# Reading a Binder Interface, One Mutant at a Time

The target is an HNH domain-containing protein from unclassified Paenibacillus.

Target sequence: MQKKKKKEVSELKKGFLKHHKKNKTRSQRAEFPLSVVAELIKESGGLCQVCHVSRGTQTHHIMPRSRSGRGVKENGLRVCNYCHNMIHEKNSILNKYIDLQREKYGDNFWYDELDRIQYKEEA

Starting binder, the first parent: SIEELVAKLSPEQWKRALRDAIRRMEAKGDEPPTDEEIALLAALGAHVASSDISQDVRQRAEDLLWRYVQSQQ

A model of the two together, with the target as the first chain:
């Protein structure tokens, strides 16, 4: 259950969120837009970011979808099929990348714009 | 700018424009995508919902991006 600020989100913020493009479902917010995948492919040189040898063929969520991991560049890891299966089987590898992303981008690296607007005043 | 022009399109226009851009780049055979073609692909890809992109279309776009990245080496 997401915690709301003691102060109510202003009606202007609610109106802004409603006027932003079509409301996205939870599933849609977790999906990586093709523009984000393009950025990741360019940054990785097209390679798997775990082994650095094979072509990256899919984008893995660093903060998992089940923990509200969003489809933002900072939360994406380009992987080959072998490394994807390896990460899926070993939480220790994923935790390494969570730690690296947290160091690089901050504690809330998986947040999208809507998260940041909604939680802006809870600090 | 290309981002501004794309932002004015409707969702159906985004989907059609994305498929058309992919087809045009594929029609060039082994010729890698240009900077302008990739910019268009990325701009459209920011707007088309992932659920509205078939796996085939997504894979074809990623292959074009791969070829572009390889051509920049």
């Amino acid at each position: 259950m997401q915690k709301k600020k003691k102060k109510e989100v202003s009606e202007l913020k609610k109106g802004f969120l409603k006027h932003h493009k079509k409301n996205k479902t939870r599933s849609q917010r977790a999906e990586f837009p093709l523009s984000v995948v393009a950025e990741l492919i360019k940054e990785s040189g097209g390679l798997c970011q775990v082994c650095h040898v094979s072509r990256g063929t899919q984008t893995h969520h660093i903060m998992p979808r089940s923990r509200s991991g969003r489809g933002v560049k900072e939360n994406g890891l380009r992987v080959c099929n072998y490394c994807h299966n390896m990460i899926h089987e070993k939480n220790s590898i994923l935790n390494k990348y969570i730690d690296l992303q947290r160091e690089k981008y901050g504690d809330n690296f998986w947040y999208d714009e809507l998260d940041r607007i909604q939680y802006k005043e809870e600090a | 700018s290309i981002e501004e022009l794309v932002a004015k399109l409707s969702p159906e226009q985004w989907k059609r424009a994305l498929r058309d851009a992919i087809r045009r780049m594929e029609a060039k055979g082994d010729e890698p995508p240009t900077d302008e073609e990739i910019a268009l692909l990325a701009a459209l890809g920011a707007h088309v919902a992932s659920s509205d992109i078939s796996q085939d279309v997504r894979q074809r776009a990623e292959d074009l991006l791969w070829r572009y990245v390889q051509s920049q080496q």

Every structure and outcome here is computed, taken from a model's score for the interface, and none has been measured.

## Helix 4 along the target's helix

Q: We are deciding which designs to keep, so should the L18I + Q59R + E62I mutant bind the target worse than the parent?

A: Yes, far worse by prediction, so the parent stays. In the parent, E62 on helix 4 packs against the target's V37 and I41 and forms a salt bridge with its R78. L18 and Q59 only graze L34 and R55. The mutant has no trustworthy predicted placement, so its new contacts can't be read. Isoleucine has no charge to offer R78, which may be part of the trouble.

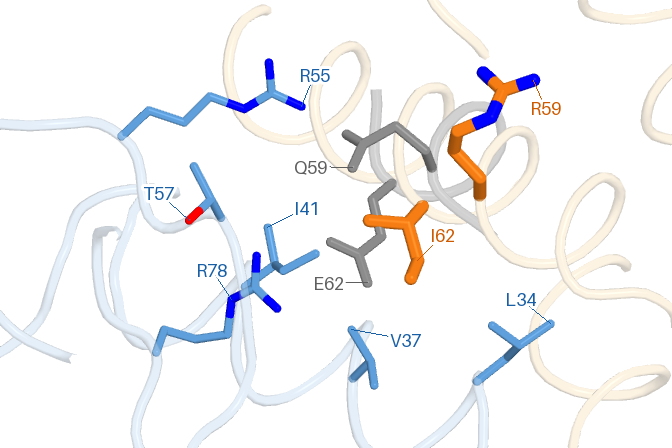
Binder swaps E62I and Q59R near the target's V37, I41, R55 and R78, with old side chains gray, new ones orange and target residues blue. Dashes in these pictures mark polar contacts in a single prediction; the description keeps to bonds found in a majority of the models.

Q: Would R58Q + D63E + L65P tighten or loosen the predicted grip on the target?

A: Loosen it, by a wide margin; the parent is unchanged. All three residues sit on helix 4. R58's side chain hydrogen-bonds to the backbone of the target's F32, D63 forms a salt bridge with R55, and L65 packs on A38 and I41. The model can't place this mutant reliably. Proline fits poorly inside a helix, so L65P is a likely suspect, though not a proven one.

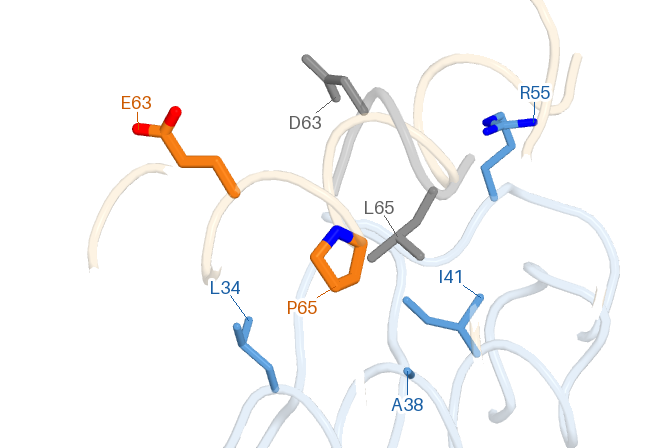
Binder swaps L65P and D63E near the target's A38, I41 and R55.

Q: Following E62A + L65F + Q73H, how does the binder compare with the parent in predicted binding?

A: It comes out far worse, and nothing carries forward. E62 and L65 have the roles already described, while Q73, in the tail, just brushes the target's G45. Again no dependable pose emerges. Alanine is small and uncharged, so it probably can't replace E62's packing or its salt bridge with R78. The larger F65 can't be judged separately.

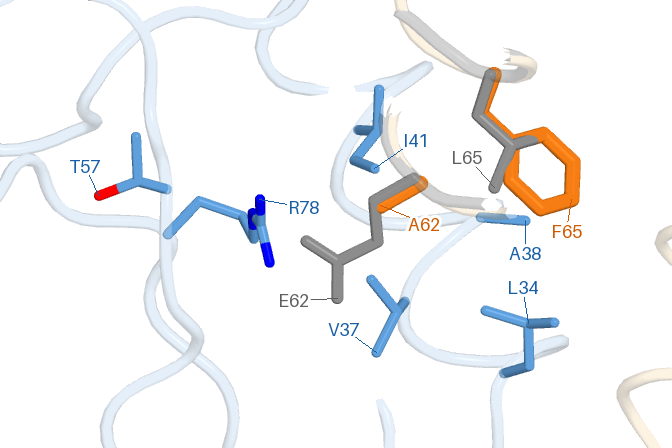
Binder swaps E62A and L65F, laid onto the earlier design's pose, near the target's V37, A38, I41 and R78.

## Helix 3 and the neighboring loop

Q: Does L41I + G45N + A46D hurt the binder's predicted binding?

A: No, it is essentially unchanged, and the parent is kept. These swaps lie on helix 3, and the pose shifts. G45's backbone-to-backbone hydrogen bond with the target's L34 gives way to N45 packing on L34. D46 packs on P33, and its side chain hydrogen-bonds to L34's backbone. I41 still only grazes L34. R58 and L65 gain packing, but S50 and S51 in the loop lose hydrogen bonds to F32 and E31, and A61 loses its packing on L34. Gains and losses seem to offset each other.

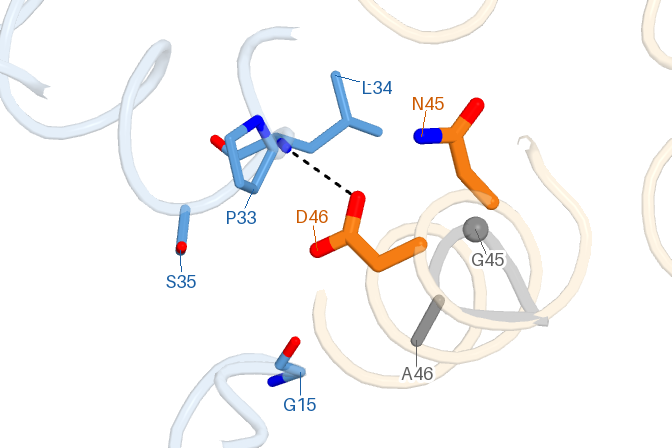
Binder swaps A46D and G45N, with the old binder laid onto the new pose, near the target's P33, L34 and S35.

Q: Should the H47Y + L65W + W66I mutant be expected to bind the target worse than the parent?

A: Yes, far worse, so the parent stays. Position 47 has no steady contact before or after. W65 keeps L65's packing on the target's A38 and I41 and adds a hydrogen bond to A38's backbone. I66 still packs on G46 and R55, as W66 did, and also reaches I41. I53 gains L34, while S50 stops packing on E31. These contacts don't explain so large a drop; losing tryptophan's broad aromatic surface may contribute.

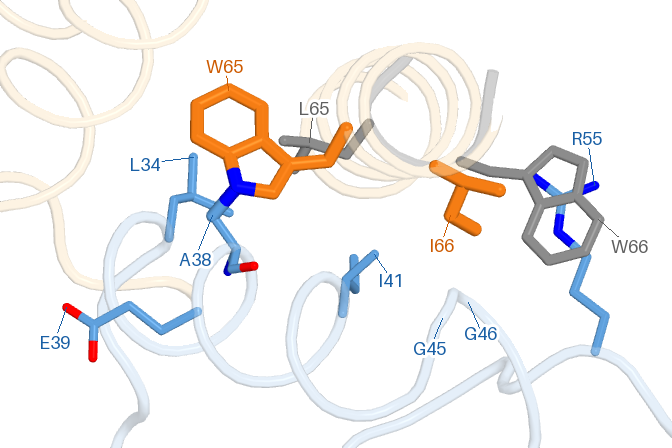
Binder swaps W66I and L65W near the target's A38, I41, G46 and R55.

Q: Would G45H + S50R + R58I tighten or loosen the predicted grip?

A: Loosen it, severely, and no swap is kept. The parent has G45's backbone bond to the target's L34, S50 packing on E31 and hydrogen-bonding to F32's backbone, and R58's side chain bonding to that same backbone. The mutant's pose is too uncertain to show what replaces them. Isoleucine can't make R58's side-chain hydrogen bond, a plausible part of the loss.

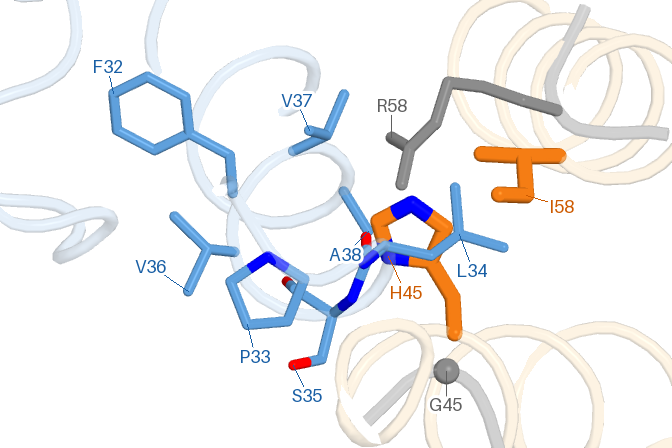
Binder swaps G45H and R58I, laid onto the earlier design's pose, near the target's F32, P33, L34 and S35.

Q: Following A42M + G45A + S50G, how does the binder compare with the parent in predicted binding?

A: It is worse, and the parent remains. On helix 3, M42 now packs on the target's S35 and A38, where A42 only grazed S35, and A45 packs on L34 in place of G45's backbone bond. W66 gains a hydrogen bond to G46's backbone. In the loop, however, G50 has no steady contact, and S51 loses its backbone bond to E31. Glycine has no side chain to hold E31 or F32, which may outweigh the gains.

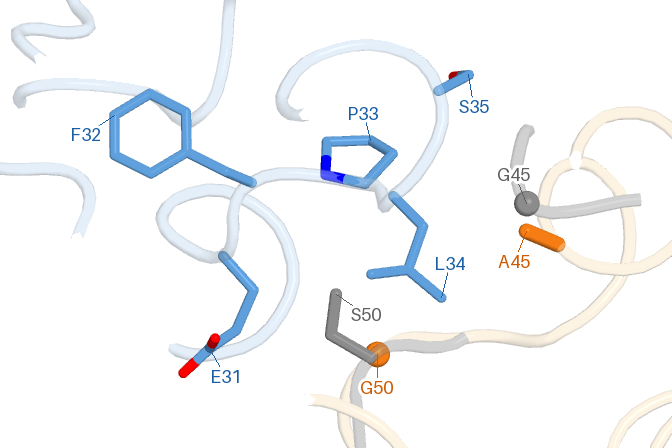
Binder swaps G45A and S50G near the target's E31, F32, L34 and S35.

## The loop and the helix 4 core

Q: Does L41F + S51M + L65I hurt the binder's predicted binding?

A: Yes, it is worse, and the parent holds. I65 keeps L65's packing on the target's A38 and I41. F41 loses even the light touch on L34. M51 loses the hydrogen bond that S51's backbone made to E31, and neighboring S50 lets go of both E31 and F32. The loop's lost polar contacts are the likelier reason, since position 65 looks little changed.

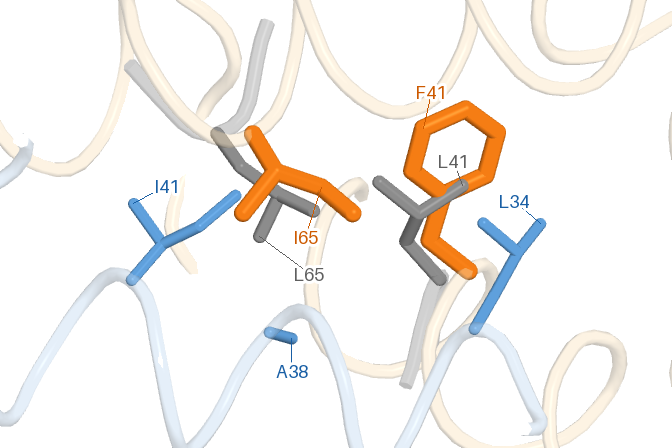
Binder swaps L65I and L41F near the target's L34, A38 and I41.

Q: Is the L41A + S50A + V69I mutant likely to bind the target worse than the parent?

A: Yes, far worse in the model, so none of it is retained. L41 just touches the target's L34, S50 holds E31 and F32, and V69 on helix 4 packs on I41, K42 and G45. No credible pose shows what the new residues do. Alanine can't replace serine's side-chain hydrogen bond to F32's backbone, which may matter here.

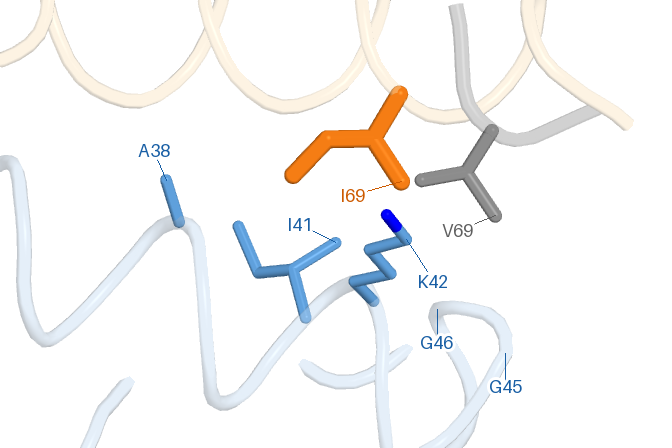
Binder swap V69I near the target's I41, K42 and G45.

Q: Would D63H + L65I + Q73L tighten or loosen the predicted grip?

A: Loosen it, and the parent stays. H63 still hydrogen-bonds to the target's R55, but D63's salt bridge is gone. I65 packs on L34 as well as A38 and I41, and L73 touches G45 as lightly as Q73 did. Elsewhere, S50 and S51 lose hydrogen bonds to F32 and E31, and E62 loses its packing on I41. Histidine lacks aspartate's negative charge, so it is probably a weaker partner for R55.

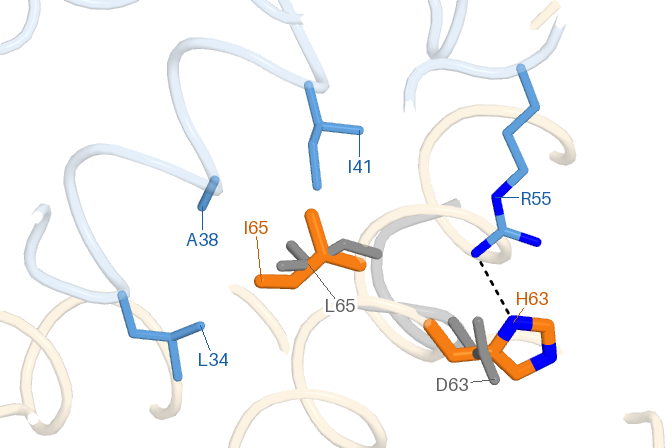
Binder swaps L65I and D63H near the target's L34, A38, I41 and R55.

Q: Following A42T + S50K + Q73L, how does the binder compare with the parent in predicted binding?

A: It is worse, and nothing carries over. T42 packs on the target's S35. K50 still packs on E31 and bonds to it through its own backbone, but S50's side-chain bond to F32's backbone is lost. L73 changes little. R58 and L65 gain packing on L34, W66 gains a bond to G46's backbone, and E62 loses I41. The contacts explain the result only partly; the missing F32 bond is one candidate.

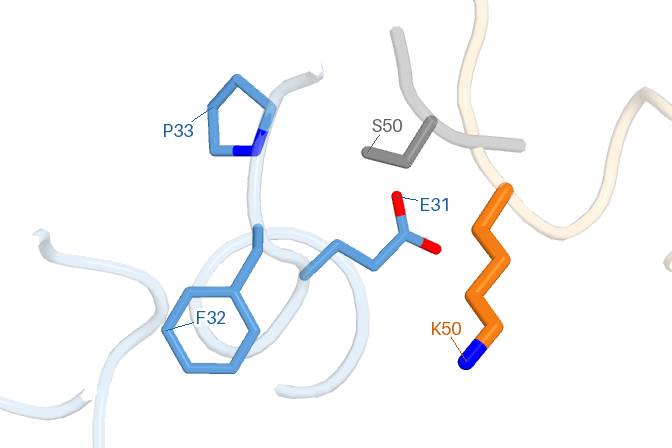
Binder swap S50K near the target's E31, F32 and P33.

Q: Does K8R + R58S + L65M hurt the binder's predicted binding?

A: Yes, it is worse, and the parent is kept. Position 8, on helix 1, has no steady contact either way. M65 keeps A38 and I41 and adds the target's L34. S58 merely grazes L34, losing R58's hydrogen bond to F32's backbone. S50 also drops its F32 bond and trades packing on E31 for a hydrogen bond. Serine is probably too short to do arginine's job at 58.

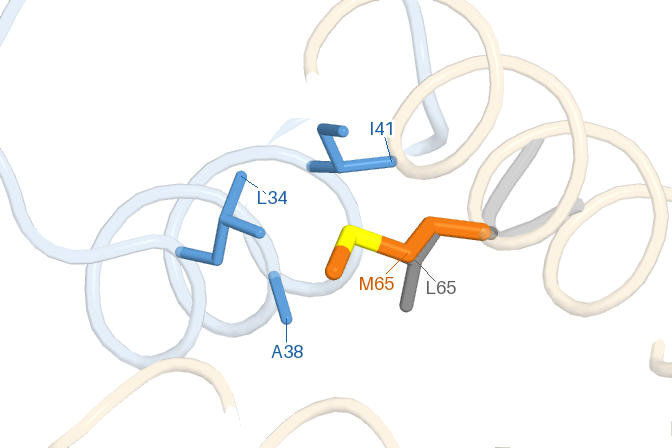
Binder swap L65M near the target's L34, A38 and I41.

## Helix 3 and the ends of helix 4

Q: Should we expect the A42R + A46R + E62D mutant to bind the target worse than the parent?

A: Yes, far worse, so the parent is untouched. A42 and A46 on helix 3 only brush the target's S35, while E62 holds V37, I41 and R78. The mutant's placement can't be trusted. Aspartate keeps the negative charge but is shorter, so it may serve R78 less well. The two bulky arginines can't be ruled out.

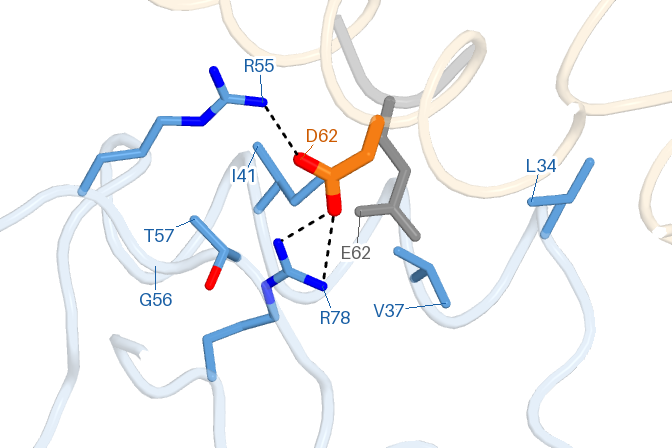
Binder swap E62D near the target's V37, I41 and R78.

Q: Would G45A + A46P + Q59S tighten or loosen the predicted grip?

A: Loosen it, by a large margin, with no change of parent. G45 bonds to the backbone of the target's L34, A46 grazes S35 and Q59 grazes R55. No usable pose shows their replacements. Proline tends to disturb a helix, so A46P is a reasonable suspect on helix 3.

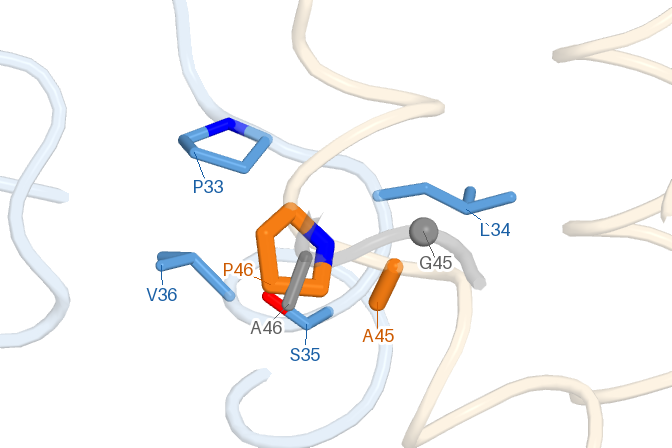
Binder swaps G45A and A46P, laid onto the earlier design's pose, near the target's P33, L34 and S35.

Q: Following A46E + V69A + Q70R, how does the binder compare with the parent in predicted binding?

A: It is better, and all three swaps carry forward in a new parent. E46 touches the target's S35 as lightly as A46 did. A69 gives up K42 but still packs on I41 and G45. R70's side chain hydrogen-bonds to G45's backbone, where Q70 only brushed it. W66 gains a bond to G46's backbone, and S51 loses its bond to E31. The long, polar R70 probably helps, though the trio was not tested apart.

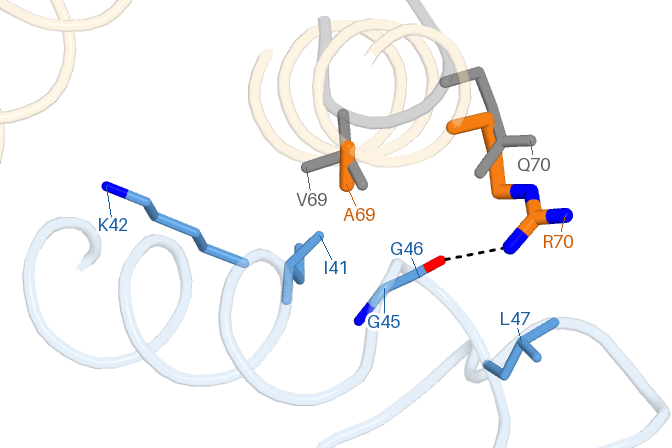
Binder swaps V69A and Q70R near the target's I41, K42, G45 and L47.

Q: Does K15A + G45A + S50N hurt the binder's predicted binding?

A: No, it helps, and all three swaps join the parent. Position 15, on helix 2, has no steady contact before or after. A45 packs on the target's L34 and S35, which G45 only grazed in this parent. S50 was just packing on E31; N50's side chain hydrogen-bonds to both E31 and F32's backbone. R58 also packs on L34, and R70 on L47. Asparagine's polar side chain is a likely contributor.

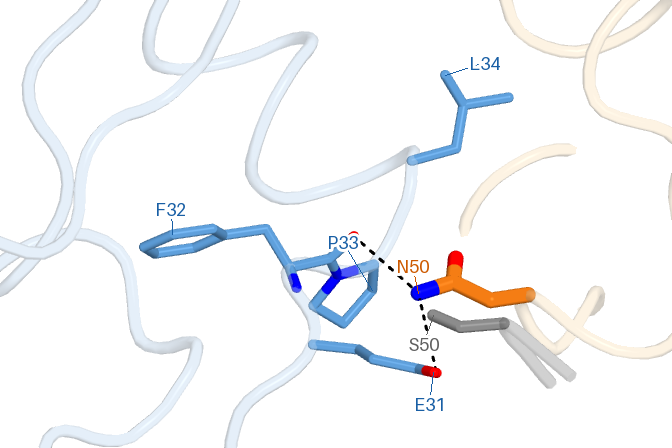
Binder swap S50N near the target's E31, F32 and L34.

## Position 50 and its surroundings

Q: Is the E46P + N50A + Q59I mutant predicted to bind the target worse than the parent?

A: Yes, worse, so the parent stands. P46 packs on the target's S35, but A50 barely meets E31 and loses both of N50's hydrogen bonds. I59 has no steady contact, and R58 loses its packing on L34. Alanine can't form N50's side-chain hydrogen bonds, which probably accounts for some of the drop.

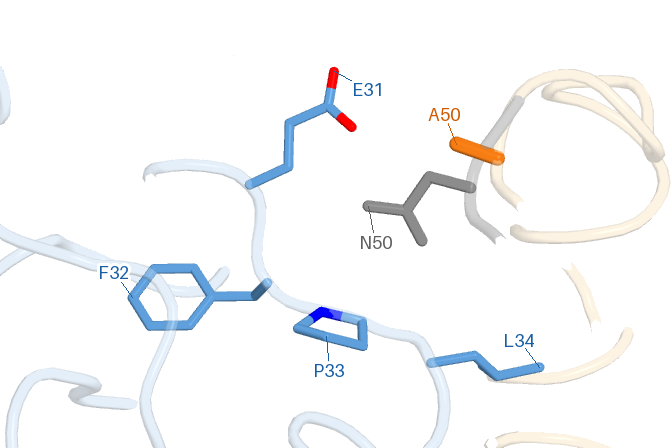
Binder swap N50A near the target's E31, F32 and L34.

Q: Would L18F + N50D + D63R tighten or loosen the predicted grip?

A: Loosen it, drastically, and the parent is unchanged. L18 only skims the target's L34, while N50 bonds to E31 and F32, and D63 forms its salt bridge with R55. The model finds no reliable pose for the mutant. Two swaps bring like charges together, D50 near E31 and R63 near R55, which likely works against binding.

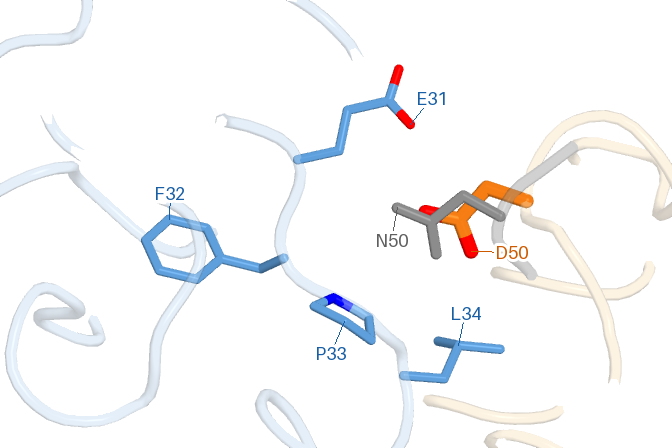
Binder swap N50D near the target's E31, F32 and L34.

## The whole interface

The best design is the parent left standing: the start plus K15A + G45A + A46E + S50N + V69A + Q70R. Its predicted binding is far better than the start's.

Best design: SIEELVAKLSPEQWARALRDAIRRMEAKGDEPPTDEEIALLAALAEHVANSDISQDVRQRAEDLLWRYARSQQ

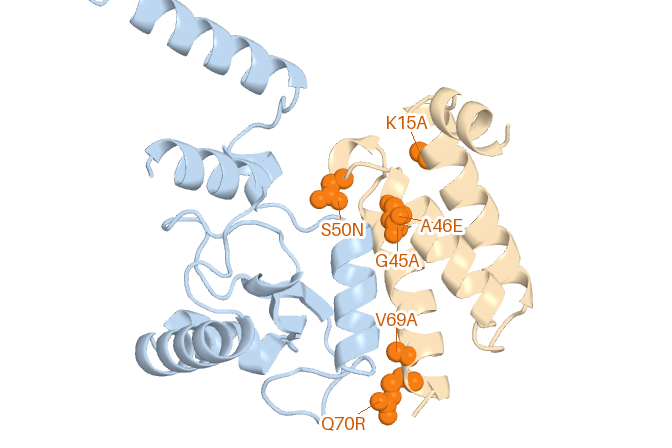
The whole final complex, target pale blue and binder pale orange, with side chains that differ from the start as orange spheres.

## What this target wants from a binder

Swaps always came in threes, so these lessons are what the predictions favor, not isolated effects.

Helix 4 carries most of the interface. The predictions favor leucine at 65 for the target's A38 and I41, and tryptophan at 66 beside G46 and R55. Isoleucine and methionine at 65 keep the packing, so their losses may come from their companions. E62 suits V37, I41 and R78, and D63 suits R55; every replacement tried at either came with a loss. So did every replacement of R58, which holds F32's backbone. Small A61, never varied, packs on L34. Alanine at 69 and arginine at 70 arrived together in a gain.

In the loop, position 50 favors a polar, uncharged side chain, with asparagine best so far, for E31 and F32. Alanine, glycine, lysine, arginine and aspartate all appeared in losing mutants. On helix 3, alanine at 45 can pack on L34 and S35, but it appears in both losing and winning mutants, so it is no guarantee.

Best avoided are proline within helix 3 or 4, positive charge at 63 facing R55, negative charge at 50 facing E31, and side chains at 50 or 58 that can't hydrogen-bond.